# Side-chain replacements in a nanobody against a Dabb family protein

The target was a Dabb family protein.

Target sequence: MIRNITLVRARSGHDRARMQDILAQLRAMRIRGMIGLWAGSDLGLREGNWDYGIVADLDDAEAYRRYDTDAEHNRIRGELAPLVEQIARSQIEV

Starting nanobody, numbered sequentially along the chain: QVQLVESGGGLVQPGRSLRLSCAASGYTGTFNFMAWYRQAPGKQRELVASIFSDGTTNYADSVKGRFTISRDNGKNTVYLQMNSLKPEDTAVYYCNVDLGKYWGQGTQVTVSS

This is the structural model for those sequences.
């Protein structure tokens, strides 16, 4: 199983309500081979944290490719892009 | 390491055209998301245009109908055709792949008579 971890640093002054709607749309996605998706705002438990986290668990590399090229996912990414300053990613085996 | 190299910027008169290119290297796959952002002096960097590997595109309202984004998936290269340039388009243009993960160093576009 692949755990796909994405950290988001948002633009200064971004629309927080719109960001929450985008995260909700991500959580609602259903893609063959995606086990689950968790997304939310950083809790601020340590200084310097990124603003949002997105975790998707995927069966394998083929499930990841379906996830990464999914049309609804791409539409949501298009809404996300104007709000994003920077992204970091790590993909681990679990 | 992933590296992005922008080219095609310059000084042009209003109403003229420029074509920007950005080649990504150091990655063996195809990036799904590729984009152009710009930053004018004293302003935040803003999205100009984006394109996904499936051909889905998005444009800022200020450039819609004048700018066209395109890509060559085999070369991990993204292009921005900028027509009918205006002084308001003056900015440093940055290539971005993977939704803000990788950024180029930028190329200057100056539109002035």
């Amino acid at each position: 199983m692949i755990r796909n971890i994405t950290l988001v640093r948002a633009r200064s002054g971004h629309d927080r309500a719109r960001m929450q709607d985008i995260l909700a749309q991500l959580r609602a996605m259903r893609i063959r081979g995606m086990i689950g998706l968790w997304a939310g705002s950083d809790l601020g438990l340590r200084e310097g944290n990124w603003d949002y986290g997105i975790v998707a668990d995927l069966d394998d590399a083929e499930a990841y490719r379906r996830y990464d090229t999914d049309a609804e996912h791409n539409r949501i990414r298009g809404e996300l892009a104007p709000l994003v300053e920077q992204i970091a990613r790590s993909q681990i085996e679990v | 390491q992933v590296q992005l190299v922008e080219s095609g910027g310059g000084l042009v008169q209003p109403g003229r055209s420029l074509r920007l290119s950005c080649a990504a290297s150091g990655y063996t796959g195809t990036f799904n998301f590729m984009a152009w952002y710009r930053q004018a002096p004293g302003k935040q960097r803003e999205l100009v245009a984006s394109i996904f590997s499936d051909g889905t595109t998005n444009y800022a309202d200020s450039v819609k109908g004048r700018f066209t984004i395109s890509r060559d998936n085999g070369k991990n290269t993204v292009y921005l055709q900028m027509n009918s340039l205006k002084p308001e388009d003056t900015a440093v243009y940055y290539c971005n792949v993977d939704l803000g993960k990788y950024w180029g160093q930028g190329t200057q576009v100056t539109v002035s008579s």

All structures and binding changes described here came from computational prediction rather than experiment.

## Asp54Leu + Lys101Trp

With Asp54Leu + Lys101Trp, the nanobody was predicted to hold the target more weakly. Asp54 in its CDR2 had hydrogen-bonded to Asn74 on a target helix, while Lys101 in its CDR3 had sat near the like-charged target Arg89.

The variant could not be placed on the target with confidence. Leucine cannot hydrogen-bond through its side chain, and tryptophan may have been too bulky, but the two effects could not be separated. The starting design was kept.

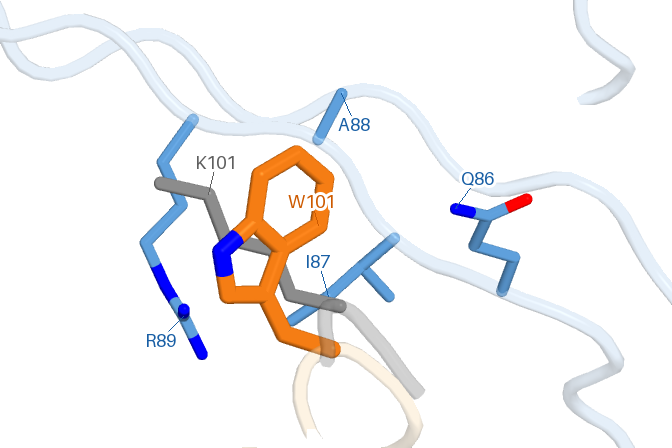
Lys101Trp is shown near target Gln86, Ile87 and Arg89, with the old side chain in gray, the new one in orange and target residues in blue. These views use one predicted model apiece and draw its polar contacts as dashes; the description keeps to bonds found in a majority of the models.

## Leu99Ser + Gly100Phe + Lys101Ile

Under Leu99Ser + Gly100Phe + Lys101Ile, the modelled interaction was disfavoured. In CDR3, Leu99 had rested against target Arg77, Ala81 and Ile87, Gly100 had only grazed the strand from Glu85 to Ile87, and Lys101 had faced Arg89.

No reliable binding geometry emerged. Serine offers little to a hydrophobic patch, and phenylalanine needs far more room than glycine, so either could have outweighed the removal of the charge repulsion. All three replacements were dropped.

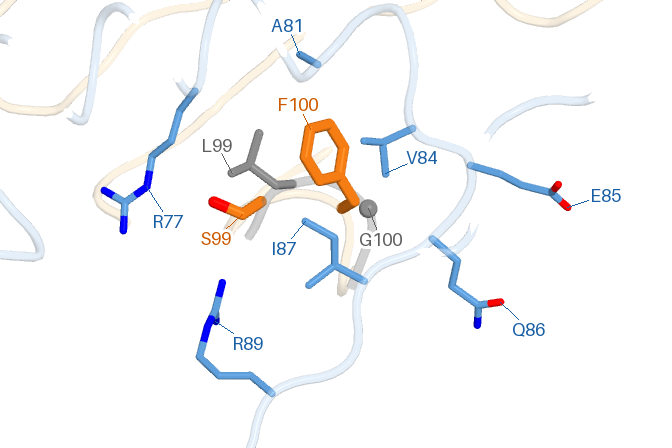
Leu99Ser and Gly100Phe are shown with target Arg77, Ala81 and Val84 to Ile87.

## Phe52Ile + Asp98Glu

For predicted binding, Phe52Ile + Asp98Glu was harmful. The ring of Phe52 in CDR2 had lain across target Asn74, Arg77 and Gly78, and Asp98 in CDR3 had formed a salt bridge with target Arg89.

Both replacements preserved the general chemistry, yet the complex became uncertain. Branched isoleucine may have fitted the helix poorly, or the longer glutamate may have misplaced its charge. Neither was carried forward.

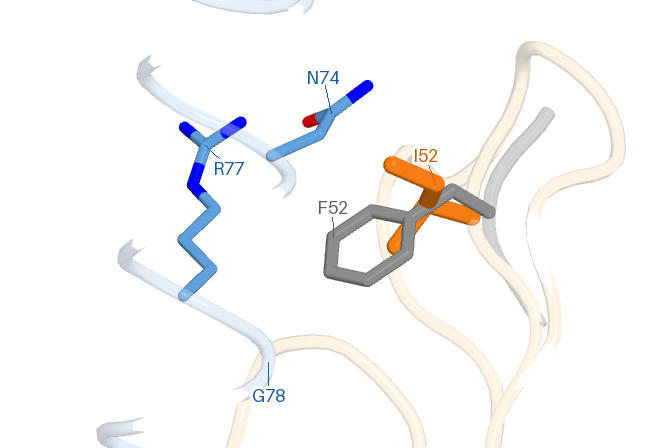
Phe52Ile, laid onto the earlier design's pose, is shown with target Asn74, Arg77 and Gly78.

## Gly100Asn + Lys101Thr

When the binder was modified by Gly100Asn + Lys101Thr, its predicted affinity rose. Where glycine had hardly made contact, Asn100 hydrogen-bonded to the backbone of target Val84. Thr101 hydrogen-bonded to target Arg89, so an attraction stood in place of lysine's repulsion.

The backbone of binder Asp98 also gained a bond to Arg89, although binder Gln44 lost its bond to target Ser12 and Leu99 moved off Arg77. Neutral polar groups apparently suited this region, and the pair became the best design so far.

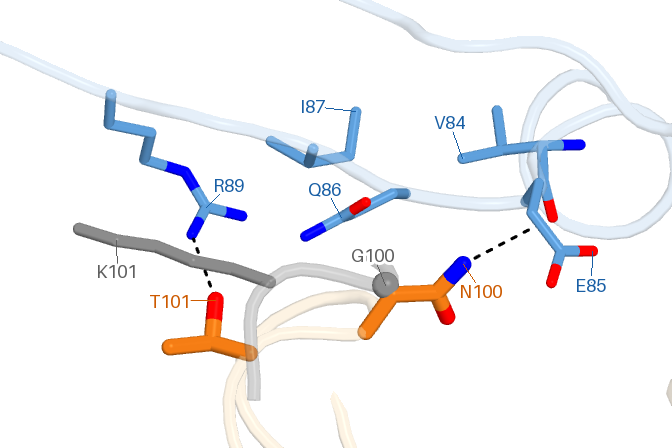
Gly100Asn and Lys101Thr are shown along target Val84 to Ile87 and Arg89.

## Thr56Glu

With Thr56Glu, the target was expected to be held far more weakly. Thr56 in CDR2 had made no lasting contact with the target, and the variant had no dependable pose, so the contacts did not explain the loss. Threonine stayed.

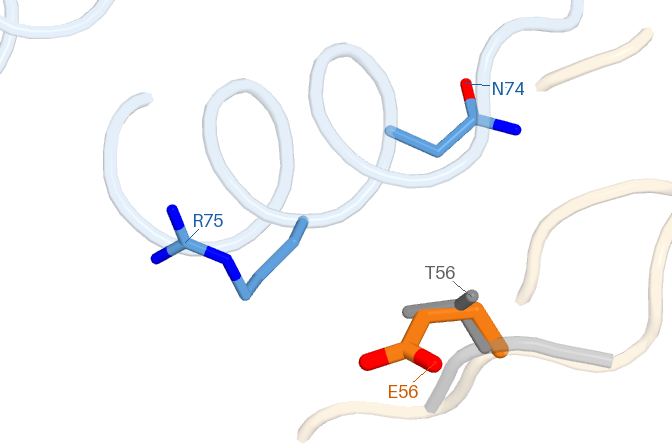
Thr56Glu is shown with target Asn74 and Arg75.

## Leu99Ile

Under Leu99Ile, the computed interaction was essentially unaffected. In this CDR3, leucine had touched target Ala81 and Ile87, whereas isoleucine touched Arg77 and Ile87. Trading one hydrophobic contact for another seemed to be an even exchange, and the best design so far kept its leucine.

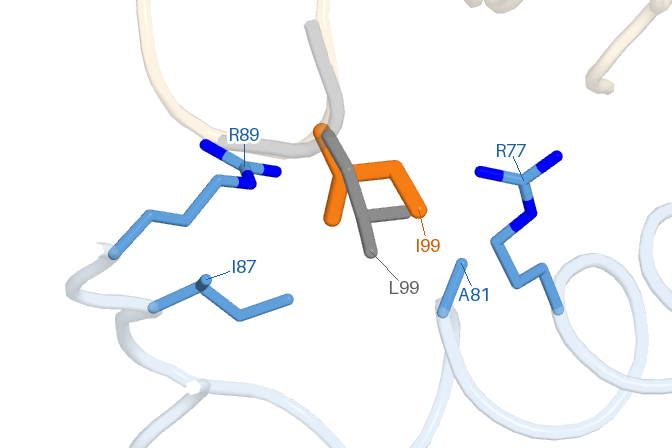
Leu99Ile is shown among target Arg77, Ala81, Ile87 and Arg89.

## Asn32Leu

In the model, Asn32Leu was very harmful to binding. Asn32 in CDR1 had hydrogen-bonded to the backbone of target Asp68 and to Asn74. Leucine is similar in size but has no amide to make those bonds, which probably explains why a well-defined complex was no longer found. Asparagine was retained.

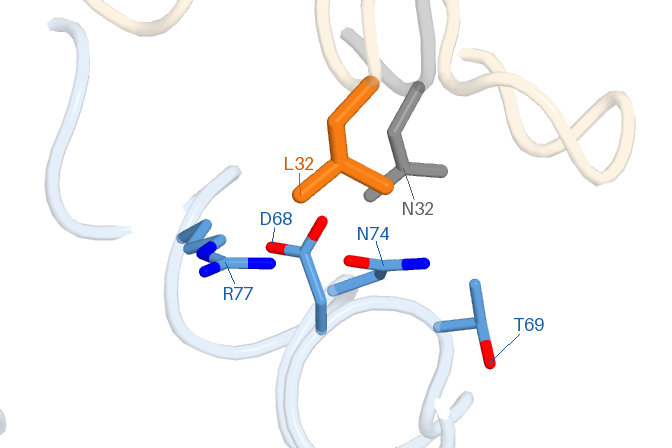
Asn32Leu is shown with target Asp68, Thr69, Asn74 and Arg77.

## Phe52Gln + Thr57Ile + Asn100Gly

Through Phe52Gln + Thr57Ile + Asn100Gly, the binder's predicted affinity rose. Gln52 gave up the ring's contact with target Gly78 but still lay against Asn74 and Arg77, and it added hydrogen bonds to the Asn74 backbone and to Arg77. Position 57 in CDR2 had no persistent contact before or after, and restoring Gly100 removed the bond to target Val84.

Elsewhere, binder Phe33 gained contact with Arg77 and Asp54 with Asn74, and Gln44 switched its hydrogen bond from target Arg11 to the Ser12 backbone. The Asp98 salt bridge and the Thr101 bond to Arg89 were lost. Glutamine's ability both to pack and to hydrogen-bond was a plausible source of the gain, but it was not tested alone. All three replacements entered the best design so far.

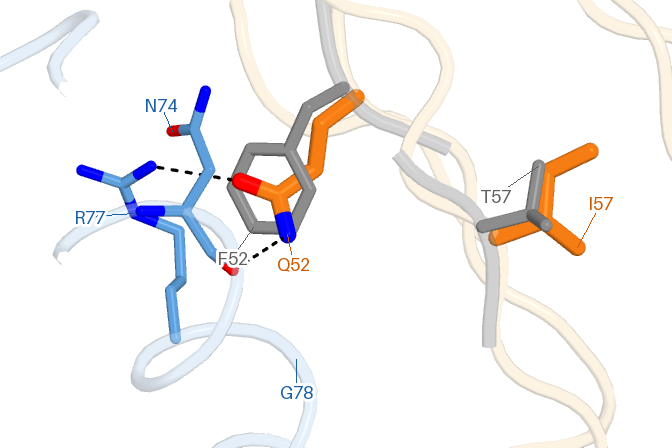
Phe52Gln and Thr57Ile are shown with target Asn74, Arg77 and Gly78.

## Leu99Ile on the Gln52 background

With Leu99Ile made in this design, the target was predicted to be held far more tightly. Leucine had reached only target Ala81 and Ile87. Isoleucine kept those and added Arg77 and Leu80, spanning helix and strand.

In the binder framework, Tyr37 regained a hydrogen bond to the Ala81 backbone and Arg45 gained one to the Glu85 backbone. Asp98 recovered its salt bridge with Arg89 while losing its backbone bond there. Contacts of binder Gln44 with Arg11 and of Asn58 with Gly78 also fell away.

The same replacement had been neutral earlier, which suggested that isoleucine's shape paid off only in the right surroundings. This variant became the best design so far.

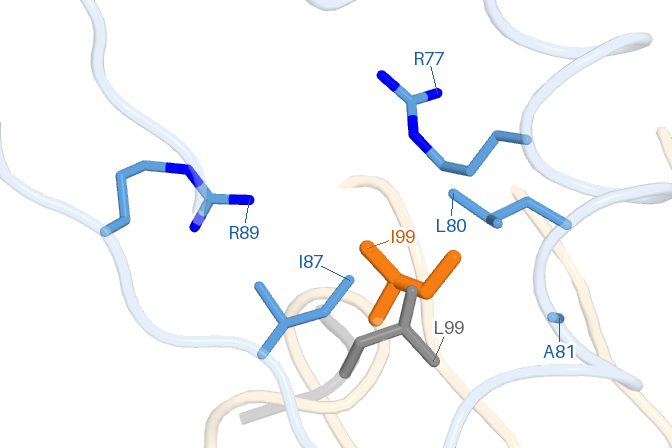
Leu99Ile is shown among target Arg77, Leu80, Ala81 and Ile87.

## Asp54Tyr + Thr101Ile

Under Asp54Tyr + Thr101Ile, the predicted interaction was strongly disfavoured. Asp54 had both nestled against and hydrogen-bonded to target Asn74, and Thr101 now bonded through its backbone to target Gln86.

The variant's placement was uncertain. Isoleucine could in principle keep a backbone bond, so suspicion fell more on the large ring at position 54, though without proof. Both replacements were discarded.

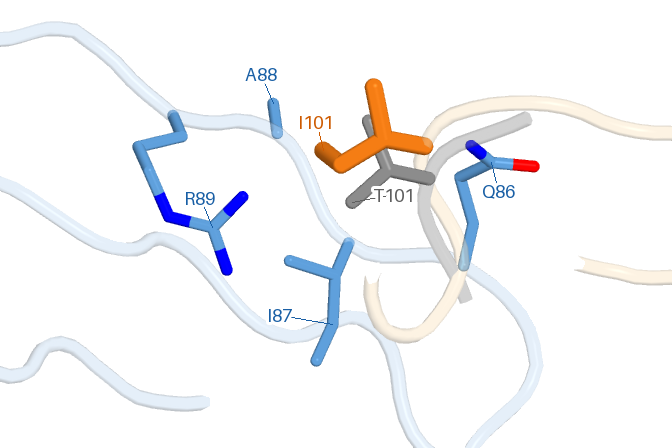
Thr101Ile, laid onto the earlier design's pose, is shown with target Gln86 to Arg89.

## Asp54Asn + Asn58Phe + Thr101Val

For modelled binding, Asp54Asn + Asn58Phe + Thr101Val was very damaging. Asp54 had bonded to target Asn74, Asn58 in CDR2 had just brushed Gly78, and the Thr101 backbone had bonded to Gln86.

No convincing complex remained. Asparagine and valine roughly preserved the old shapes while removing a charge and a hydroxyl, and phenylalanine added bulk near the helix. Any of these could have been responsible, and none was kept.

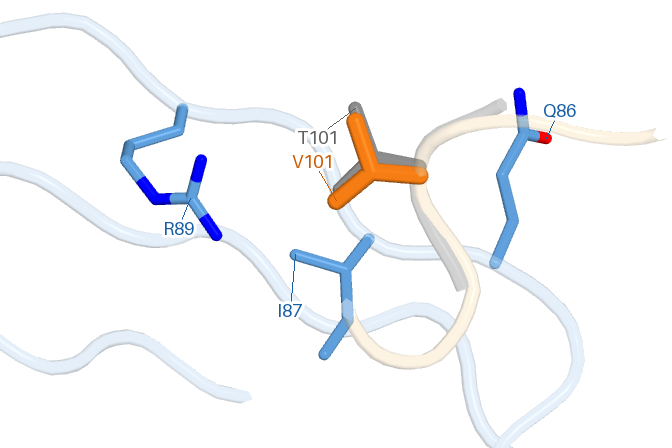
Thr101Val is shown with target Gln86, Ile87 and Arg89.

## Phe33Pro + Asn58Gly + Thr101Ser

Once Phe33Pro + Asn58Gly + Thr101Ser was introduced, the computed affinity fell sharply. Phe33 in CDR1 had covered target Arg77 and Ala81, compared with a marginal contact from Asn58 and a backbone bond from Thr101.

The model no longer settled on a pose. Proline removed the ring and restricts the backbone, making it the likeliest cause, although the other replacements may have contributed. The design stayed as it was.

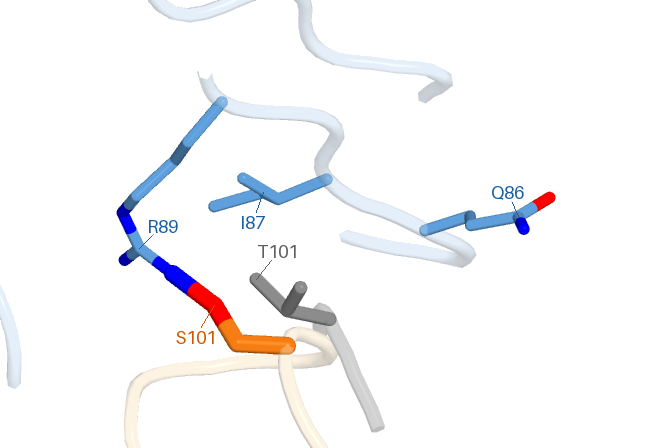
Thr101Ser is shown with target Gln86, Ile87 and Arg89.

## Asp54Val

With Asp54Val alone, the predicted hold on the target was much weaker. Valine could not reproduce aspartate's hydrogen bond to target Asn74, and no trustworthy pose was found. Together with the leucine, tyrosine and asparagine variants, this suggested that a short carboxylate suited the Asn74 amide particularly well. Asp54 remained.

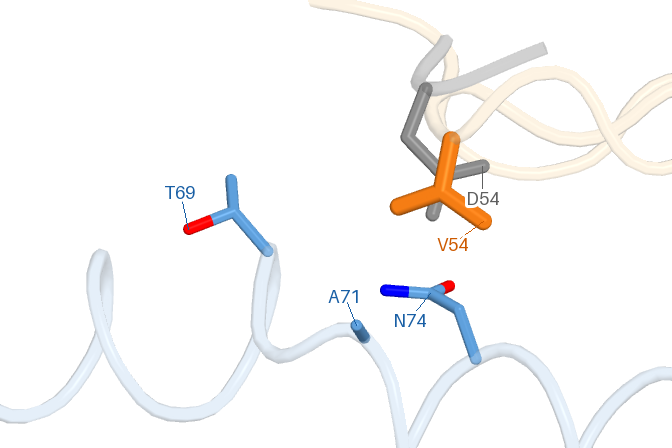
Asp54Val is shown with target Thr69, Ala71 and Asn74.

## Phe33Gln

Under Phe33Gln, the modelled interaction was heavily disfavoured. The phenyl ring had provided a flat, nonpolar face for target Arg77 and Ala81, and with glutamine the binding geometry became unclear. The same exchange had been part of a gain at position 52, but position 33 appeared to need the hydrophobic surface. Phenylalanine was kept.

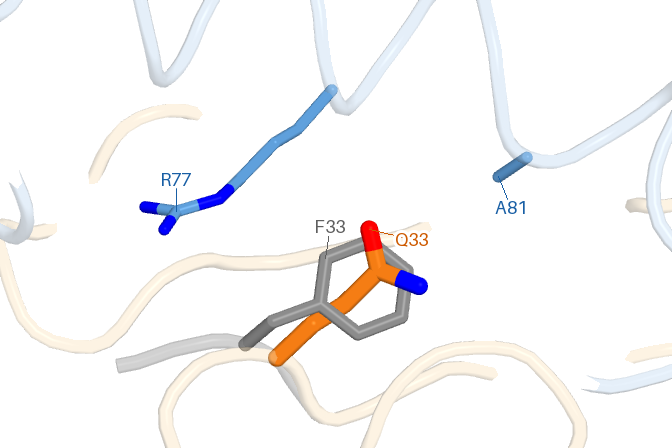
Phe33Gln is shown with target Arg77 and Ala81.

## Phe33His + Asp98Asn + Gly100Val

For predicted binding, Phe33His + Asp98Asn + Gly100Val was severely harmful. Phe33 had lain on the target helix and Asp98 had paired with Arg89, while Gly100 by now made backbone hydrogen bonds to target Gln86 and Ile87.

The complex could not be modelled reliably. Histidine is smaller and more polar than phenylalanine, asparagine cannot form a salt bridge, and valine may have crowded the strand. Their shares in the loss were unknown, and all were rejected.

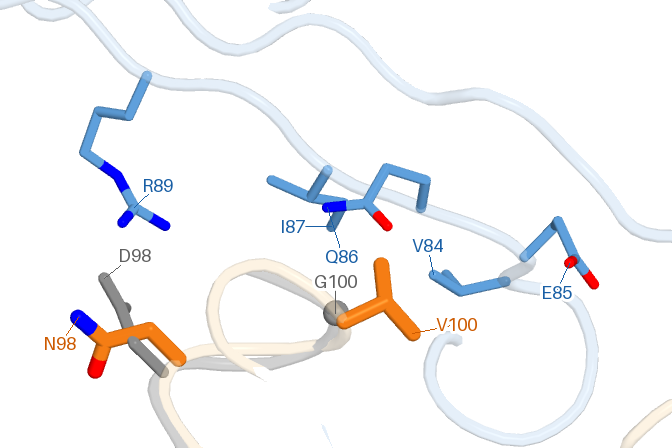
Gly100Val and Asp98Asn, laid onto the earlier design's pose, are shown with target Val84 to Ile87 and Arg89.

## Phe33Tyr + Asp98Phe

After Phe33Tyr + Asp98Phe, the binder's expected affinity dropped steeply. Tyrosine added a hydroxyl to the ring that had met target Arg77 and Ala81, and phenylalanine removed the charge that had paired with Arg89. No clear pose resulted, so whether tyrosine alone would be tolerated remained open. Neither replacement was adopted.

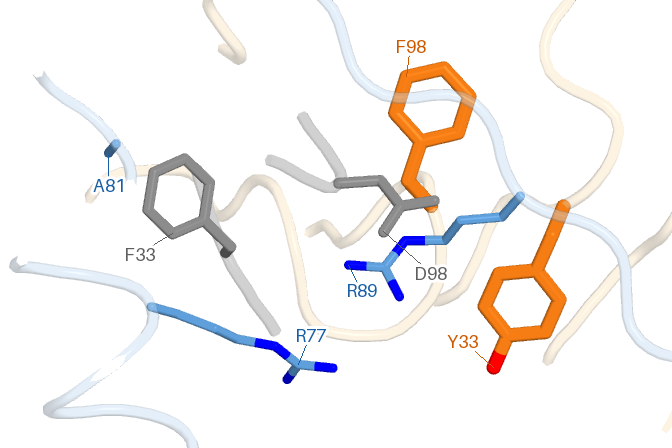
Asp98Phe and Phe33Tyr are shown with target Arg77, Ala81 and Arg89.

## Asn32Arg + Asn58Thr + Thr101Val

With Asn32Arg + Asn58Thr + Thr101Val, the target was predicted to be bound far more loosely. Asn32 had bridged target Asp68 and Asn74, Asn58 had skimmed Gly78, and the Thr101 backbone had engaged Gln86.

The pose was again doubtful. Arginine can donate hydrogen bonds, but it is much longer than asparagine and brought a positive charge near target Arg77. That would fit a need for a compact amide, although the replacement was not isolated. The best design so far was unchanged.

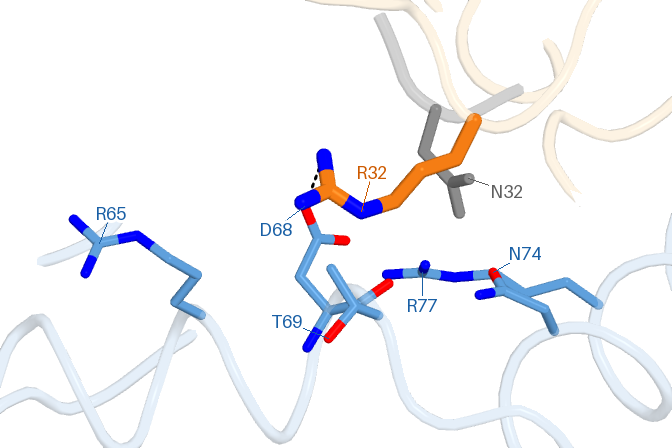
Asn32Arg is shown with target Arg65, Asp68, Asn74 and Arg77.

## What the predictions favour against this target

The best design overall carried Phe52Gln + Thr57Ile + Leu99Ile + Lys101Thr, with position 100 back at glycine. It was predicted to bind far better than the starting nanobody, with a confidently modelled interface.

Final sequence: QVQLVESGGGLVQPGRSLRLSCAASGYTGTFNFMAWYRQAPGKQRELVASIQSDGTINYADSVKGRFTISRDNGKNTVYLQMNSLKPEDTAVYYCNVDIGTYWGQGTQVTVSS

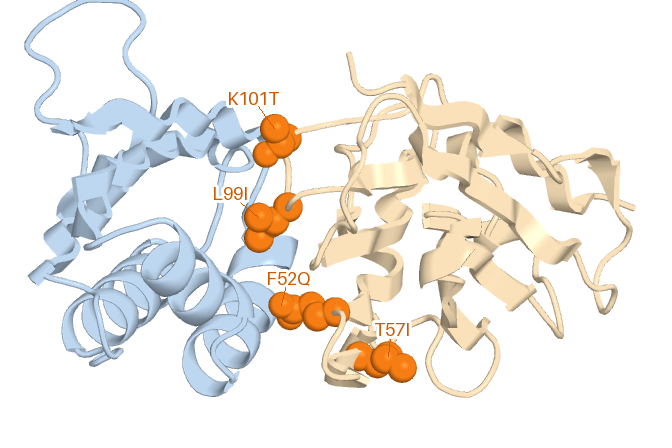
The whole final complex is shown with the target in pale blue, the binder in pale orange and the side chains that differ from the start as orange spheres.

Around target Asp68, Asn74 and Arg77, the predictions favoured hydrogen-bonding side chains on the binder: Asn32, Asp54 and, in combination with other replacements, Gln52. The patch formed by target Arg77, Leu80, Ala81 and Ile87 was best served by nonpolar ones, with the ring of Phe33 on the helix and the branched Ile99 reaching across to the strand.

Along that strand, the favoured CDR3 paired Asp98 with target Arg89 and let the backbones of Gly100 and Thr101 bond to the Gln86 and Ile87 stretch. Asparagine was also accepted at position 100 in an earlier design. The binder framework completed the site, with Tyr37 and Leu47 at target Ala81 and Pro82, Gln44 and Arg45 at Arg11, Ser12 and Glu85, and Trp103 at Gln86.

The clearest things to avoid, according to the predictions, were hydrophobic replacements at binder positions 32 and 54, glutamine in place of the ring at 33, and glutamate at 56. Replacing Asp98, adding bulk at 100 and keeping a positive charge at 101 near target Arg89 also looked unfavourable, though that evidence came only from combined replacements.